The target was a FeoA family protein from Desulfovibrionaceae: MCSLCSHKPLSDFPSGSTVTIERFCDCAGGQCRCRLCALGLTPGTRVIVDSAGPGGCRIRVRGADLVIGQGMAEKVLASPVQN

The starting antibody Fv, numbered sequentially along each chain, was: VH: QVQLVQSGAEVKKPGSSVKVSCKASGYSITSFNIHWVRQAPGQGLEWIGYIDSEDDEIEYNQKFKDKATITADESTNTAYMELSSLRSEDTAVYYCARRGNSLAYWGQGTLVTVSS VL: DIQMTQSPSTLSASVGDRVTITCSASSSILGVHWYQQKPGKAPKLLIYTVDNLLSGVPARFSGSGSGTEFTLTISSLQPDDFATYYCHQSFKLPLTFGQGTKVEVK

This is the structural model for those sequences.
Amino acid sequence: MCSLCSHKPLSDFPSGSTVTIERFCDCAGGQCRCRLCALGLTPGTRVIVDSAGPGGCRIRVRGADLVIGQGMAEKVLASPVQN
Amino acid sequence: QVQLVQSGAEVKKPGSSVKVSCKASGYSITSFNIHWVRQAPGQGLEWIGYIDSEDDEIEYNQKFKDKATITADESTNTAYMELSSLRSEDTAVYYCARRGNSLAYWGQGTLVTVSS
Amino acid sequence: DIQMTQSPSTLSASVGDRVTITCSASSSILGVHWYQQKPGKAPKLLIYTVDNLLSGVPARFSGSGSGTEFTLTISSLQPDDFATYYCHQSFKLPLTFGQGTKVEVK
């Protein structure tokens, strides 16, 4: 129960974290949501956070490596995957 | 290094309008949404709306939909909020804030006073 | 609309006291953010998403909660902590704030 309440932006996870995308913030518009979905950043998706910094967030999603900007990473809320 | 600098205080008559500016530095306004929040004297915080200038999308609190107009100018890295048909109950400090993981960067506030 | 209700509205405390502020949401939300505001200043973010302390915020501040009930705790109140505190939810539009809790000198 309480572990599900620890949702935070992709950019806030330590390097090497495996997380599940839970929801978006500040992304109520259709174009914002389409942009995130086109990158594969949909709710329920597992993502590995390789690194995060001022230049953006490097992640692995659906077997592909990609870099997303810090503003975009901060719109994506995720929770840690339990071992 | 991230900074939001707002325009100065305004004294306005009922029925007039005012446009508050919020100039961002240290980043591009297309990278993060800008939110507007007001605080009437001695009162709490009320969310007005935000602009997503990357996707050209604006969300308003329905309470302010007919009162506020939020815009941005990427070329000057500046967001704006215009308040129309001013009444005395519109007297408040108006803040802009950058949304990242939360509203961590705030402008200094702009006092708008509406009096006869 | 998600109504955020803080308790208490005003709290009198002394330096060294443990201070707890609660925030109740009218329906279940994933979390709240906590802000501190002093007179004439913009709100300052302390904690985002329940329990994530912002860099530079003293460790005496902590957050907890889930569902509809959230708390901000100051483990040992310092003179700098006399201020008004707001909870904020940013998960459903319209974004809403609690009405504030003023922590003042006893």

All structures, and every verdict on whether a mutation strengthened, weakened or maintained binding, came from computation rather than measurement.

The first mutant changed D to I at position 55 of VH, in CDR-H2. The aspartate had lain against target Q31 and C32 and formed a salt bridge with target R35. The mutant scored below the starting design, which remained the incumbent. No reliable pose emerged, but isoleucine cannot pair with arginine, and losing that charge probably contributed.

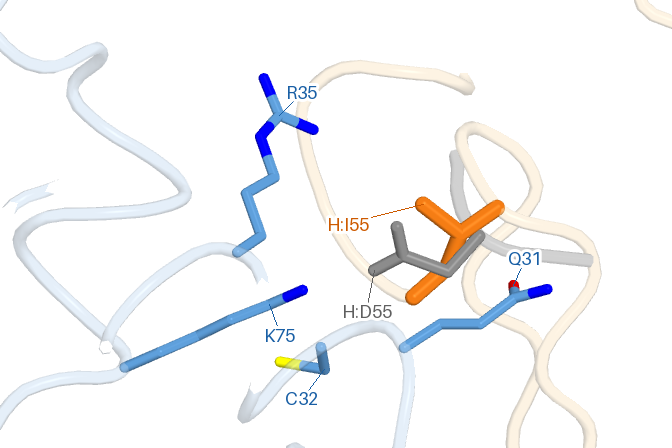
D to I at VH position 55, with the old side chain in gray, the new one in orange and target Q31, C32, R35 and K75 in blue. Throughout, dashed lines are the polar contacts of just the one model drawn; the discussion ignores those that don't recur across predictions.

In CDR-L3, F to S at position 91 of VL replaced a ring that rested on target L77. The calculation disfavored this mutant and left its placement uncertain. A small, polar serine was presumably a poor partner for the leucine.

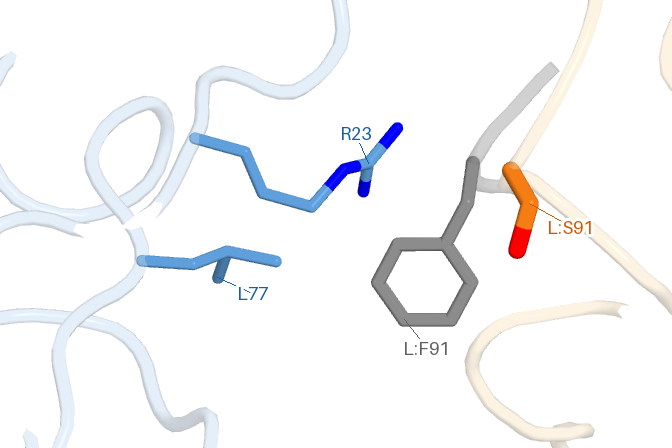
F to S at VL position 91, with target R23 and L77.

N to G at position 101 of VH altered a CDR-H3 residue that touched target P9 and hydrogen-bonded through its backbone to target E74. The result scored below the incumbent, without a dependable pose. Glycine may have given up the P9 contact and made the loop too flexible.

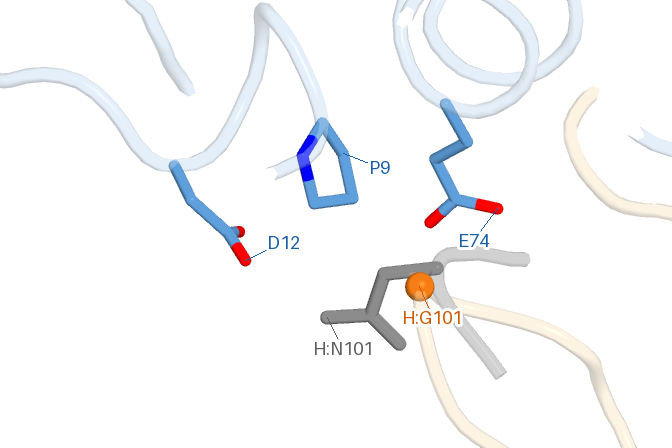
N to G at VH position 101, with target P9, D12 and E74.

In CDR-H1, F to Y at position 32 of VH added a hydroxyl to a ring lying against target Q70 and G71. This mutant was favored and became the incumbent. The tyrosine kept both contacts, and VH Y50 gained a hydrogen bond to the backbone of target C27. Since the hydroxyl found no partner of its own, the benefit may have been indirect.

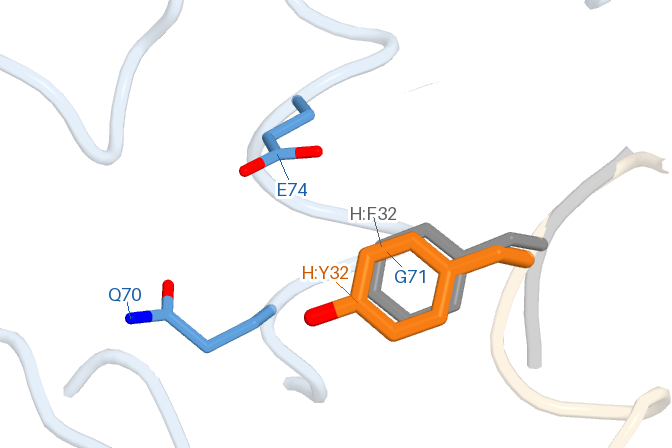
F to Y at VH position 32, with target Q70, G71 and E74.

The next mutant combined Y to R at position 32 of VH with F to V at position 91 of VL. The former ring had covered target Q70 and G71, and the latter target L77. It scored far below the incumbent and could not be placed reliably. Lost aromatic packing was a plausible cause, although the mutations were not separated.

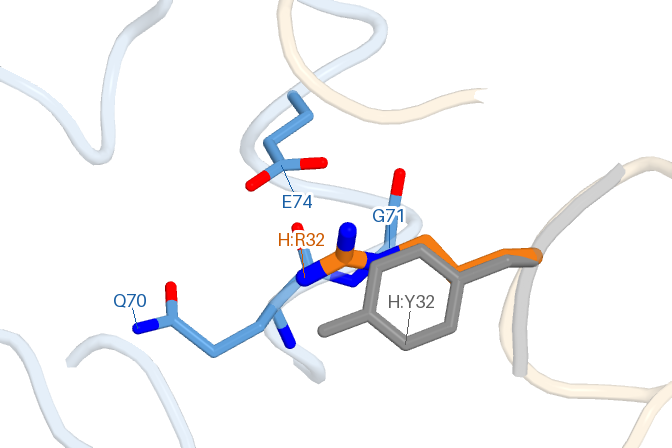
Y to R at VH position 32, laid onto the earlier design's pose, with target Q70, G71 and E74.

S to Y at position 31 of VH was paired with L to R at position 30 of VL. The CDR-H1 serine had only grazed target G71 and M72, while the CDR-L1 leucine had contacted target H7 and R23. The pair was strongly disfavored, and no trustworthy complex resulted. The tyrosine may have crowded the interface, or the arginine may have been repelled by target R23.

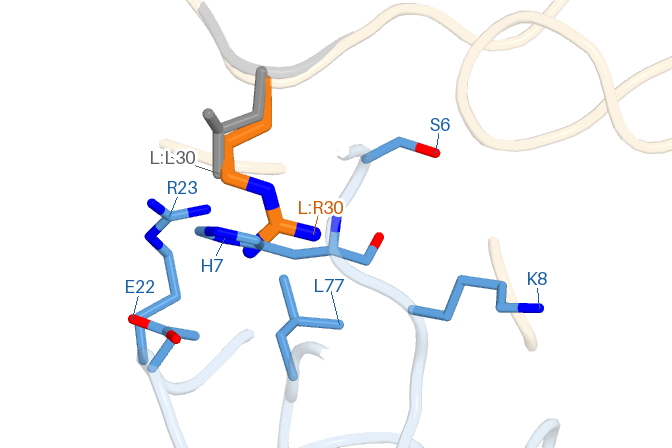
L to R at VL position 30, laid onto the earlier design's pose, with target S6, H7, K8, E22, R23 and L77.

R to K at position 99 of VH exchanged a CDR-H3 residue that sat against target D26 and formed a salt bridge with it. This mutant scored far below the incumbent, and its binding mode was unresolved. Positive charge alone was apparently insufficient, perhaps because lysine lacks the reach and flat hydrogen-bonding group of arginine.

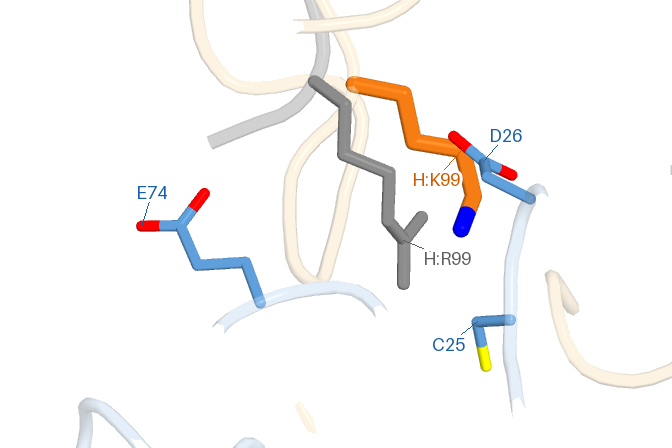
R to K at VH position 99, laid onto the earlier design's pose, with target C25, D26 and E74.

G to Y at position 100 of VH accompanied L to Y at position 95 of VL. The CDR-H3 glycine had brushed target E74, and the CDR-L3 leucine had made no consistent target contact. The calculation favored the mutant, and both mutations were carried forward. VL Y95 hydrogen-bonded to the backbone and side chain of target D26, whereas VH Y100 still only skimmed target E74. VH N33 also gained a hydrogen bond to the D26 side chain, and the backbone bond from VH N101 to E74, which had lapsed, returned. These contacts suggested VL Y95 as the larger contributor, but neither mutation was tested alone.

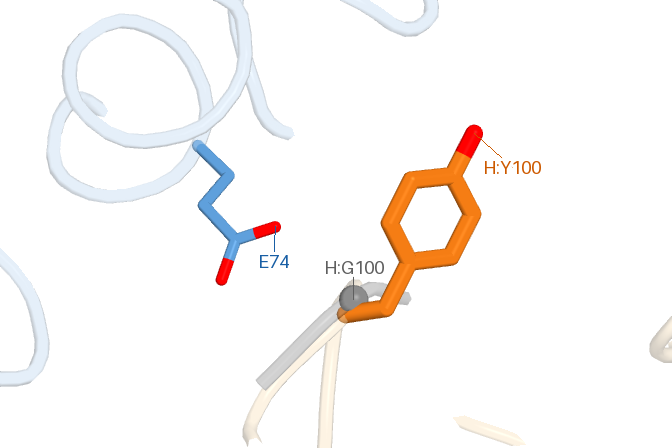
G to Y at VH position 100, with target E74.

N to R at position 101 of VH replaced an asparagine then held to target E74 by its backbone hydrogen bond. The mutant scored above the incumbent and succeeded it. R101 kept that bond, hydrogen-bonded to target S11, lay against target D12 and formed salt bridges with D12 and E74. VH R99 moved its salt bridge from target D26 to E74, VH N33 lost its bond to the D26 side chain, and VH Y32 gained one to target Q70. The advantage probably came from a long cation reaching both acidic residues.

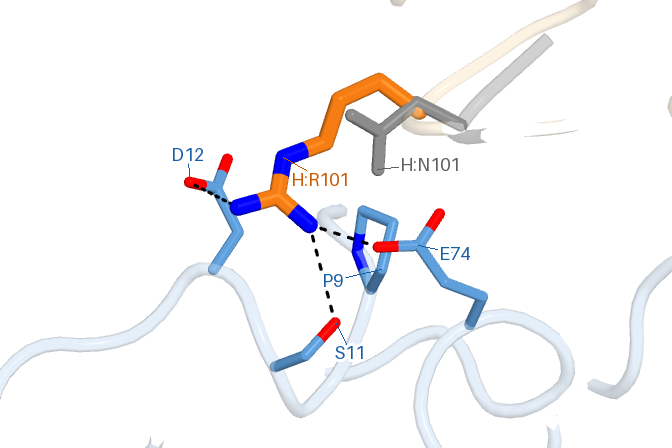
N to R at VH position 101, with target P9, S11, D12 and E74.

L to Y at position 30 of VL enlarged the residue beside target H7 and R23. It scored about level with the incumbent, which was retained. The tyrosine touched the same residues, while VL F91 lost a backbone hydrogen bond to target R23. The ring seemed to offer little beyond what leucine supplied.

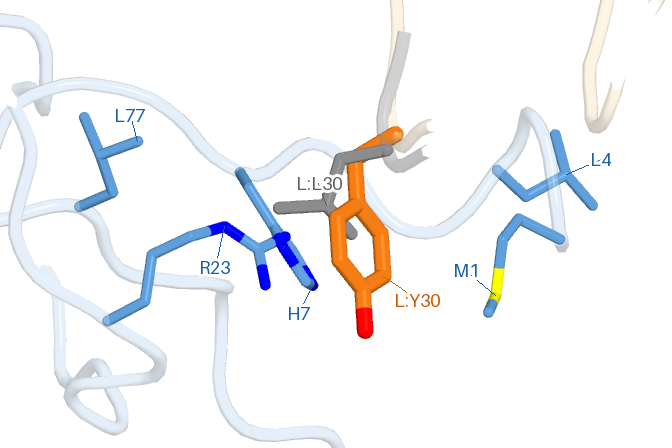
L to Y at VL position 30, with target M1, L4, H7, R23 and L77.

Y to T at position 32 of VH was combined with F to S at position 91 of VL. The tyrosine had covered target Q70 and G71 and hydrogen-bonded to Q70. The phenylalanine by then contacted target R23, C25 and L77, with a backbone hydrogen bond to R23. This combination was disfavored. T32 scarcely reached G71, S91 kept only the backbone bond, and VH R99 lost its salt bridge to target E74. A new backbone hydrogen bond between VH S31 and target G71 and a salt bridge between VH D55 and target K75 apparently did not offset these losses.

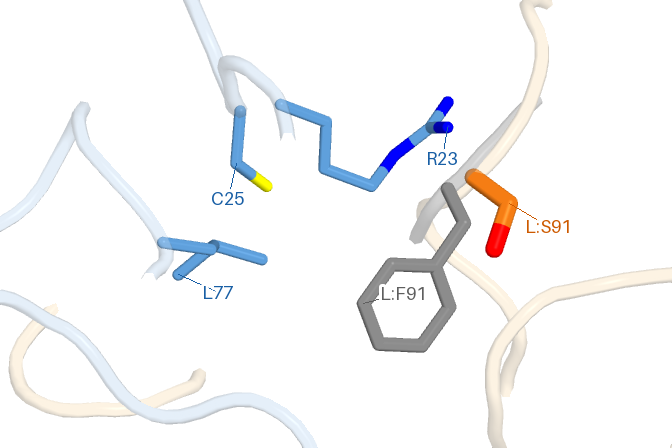
F to S at VL position 91, with target R23, C25 and L77.

S to G at position 102 of VH changed a CDR-H3 residue with no persistent target contact. The calculation strongly disfavored it. The pose shifted, VH R101 lost its hydrogen bond to target S11 and its salt bridge to target E74, and VL F91 lost its backbone bond to target R23. The serine may have supported the loop shape that positioned R101.

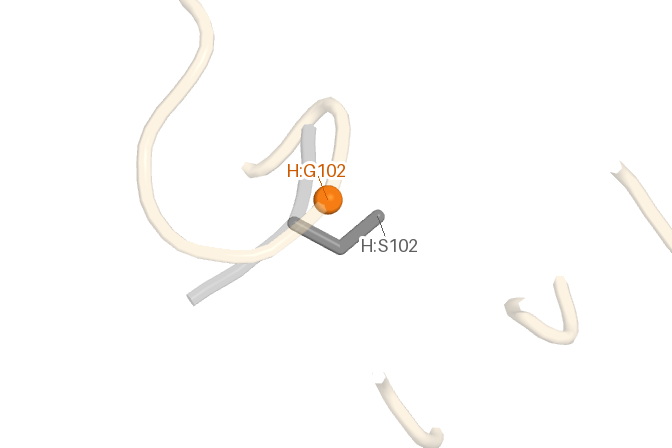
S to G at VH position 102, with no target residue near enough to be drawn.

Within VH, E to L at position 57 was joined by R to H at position 101. The CDR-H2 glutamate had touched target G29 and Q31 and hydrogen-bonded to the backbone of target G30, Q31 and C32, while the arginine had engaged target S11, D12 and E74. The mutant scored far below the incumbent and gave no credible pose. Leucine has no polar side-chain atoms, and histidine is shorter than arginine and mostly neutral, so either could have been responsible.

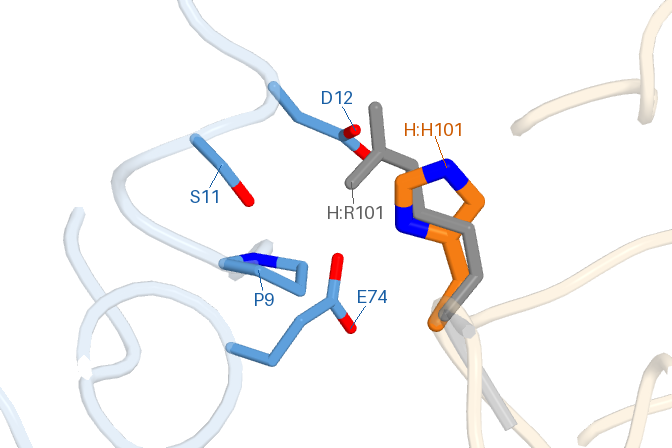
R to H at VH position 101, with target P9, S11, D12 and E74.

Another VH mutant carried N to W at position 33 and R to L at position 99. The CDR-H1 asparagine had hydrogen-bonded to target K75 and the backbone of target D26. The arginine had touched target C25 and held target E74 by both side chain and backbone. This mutant was heavily disfavored, and its contacts could not be established. Hydrophobic replacements probably disrupted the polar network, although their separate effects were unknown.

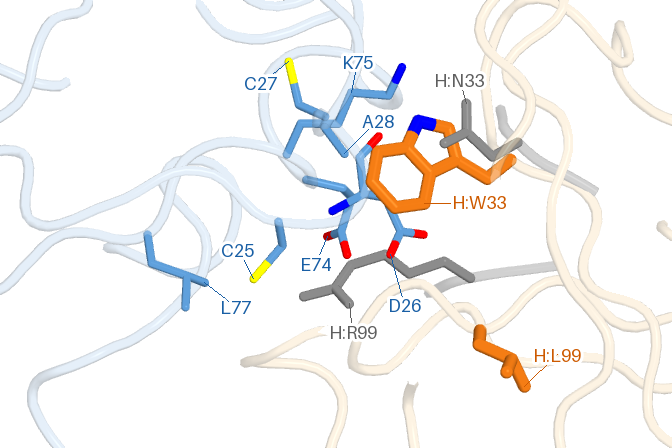
N to W at VH position 33 and R to L at VH position 99, laid onto the earlier design's pose, with target C25, D26, C27, A28, E74, K75 and L77.

S to G at position 31 of VH removed a side chain in marginal contact with target G71 and M72. The calculation neither favored nor disfavored it, and the incumbent stood. Glycine made the same faint contacts, although VL F91 lost its backbone bond to target R23. The serine side chain appeared to contribute little.

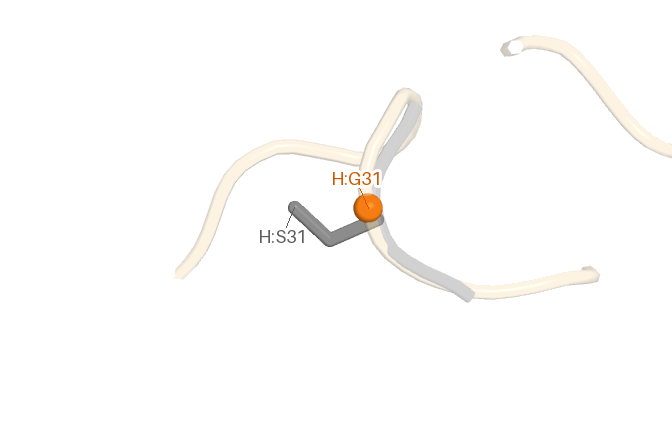
S to G at VH position 31, with no target residue near enough to be drawn.

E to T at position 57 of VH shortened the residue that lay along target G29 and Q31 and bonded to the target backbone from G30 to C32. The mutant scored far below the incumbent. Threonine retained only the G29 contact, and VH D55 traded its packing against target C32 for a hydrogen bond to that residue's backbone. Engaging this stretch of backbone likely required the length and carboxylate of glutamate.

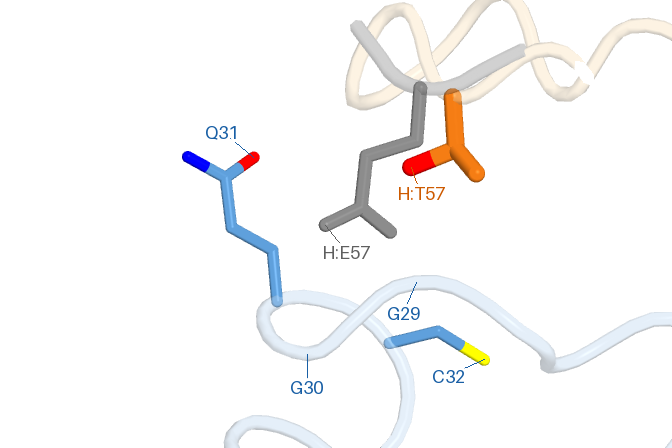
E to T at VH position 57, with target G29, G30, Q31 and C32.

The best design carried F to Y at position 32, G to Y at position 100 and N to R at position 101 of VH, together with L to Y at position 95 of VL. It scored far above the starting design, and its interface was predicted with moderate confidence.

Its sequence was: VH: QVQLVQSGAEVKKPGSSVKVSCKASGYSITSYNIHWVRQAPGQGLEWIGYIDSEDDEIEYNQKFKDKATITADESTNTAYMELSSLRSEDTAVYYCARRYRSLAYWGQGTLVTVSS VL: DIQMTQSPSTLSASVGDRVTITCSASSSILGVHWYQQKPGKAPKLLIYTVDNLLSGVPARFSGSGSGTEFTLTISSLQPDDFATYYCHQSFKLPYTFGQGTKVEVK

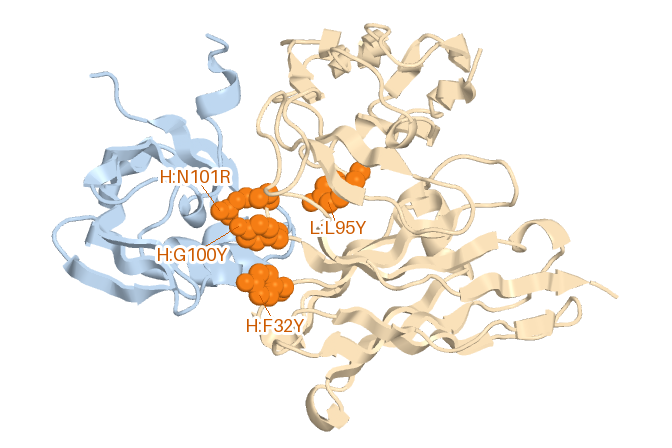
The whole final complex, with the target in pale blue, the binder in pale orange and side chains that differ from the start as orange spheres.

Overall, the predictions favored a binder with charges matched to separate patches of the target. On VH, this meant arginine at positions 99 and 101 for target E74, with the latter also reaching target S11 and D12, aspartate at 55 for target R35, and glutamate at 57 for the target backbone from G30 to C32. Target D26 was surrounded by hydrogen-bonding partners, namely VH N33, H35 and Y50 and VL Y95. Aromatic rings were preferred at VH 32, where tyrosine covered target Q70 and G71, and at VL 91, where phenylalanine covered target R23, C25 and L77.

VL 30 tolerated tyrosine and VH 31 tolerated glycine, but arginine at the former combined with tyrosine at the latter was strongly disfavored. The predictions also argued against shrinking the aromatic contacts, shortening or neutralizing the charged side chains, and placing glycine at VH 101 or 102, where the shape of CDR-H3 appeared to matter.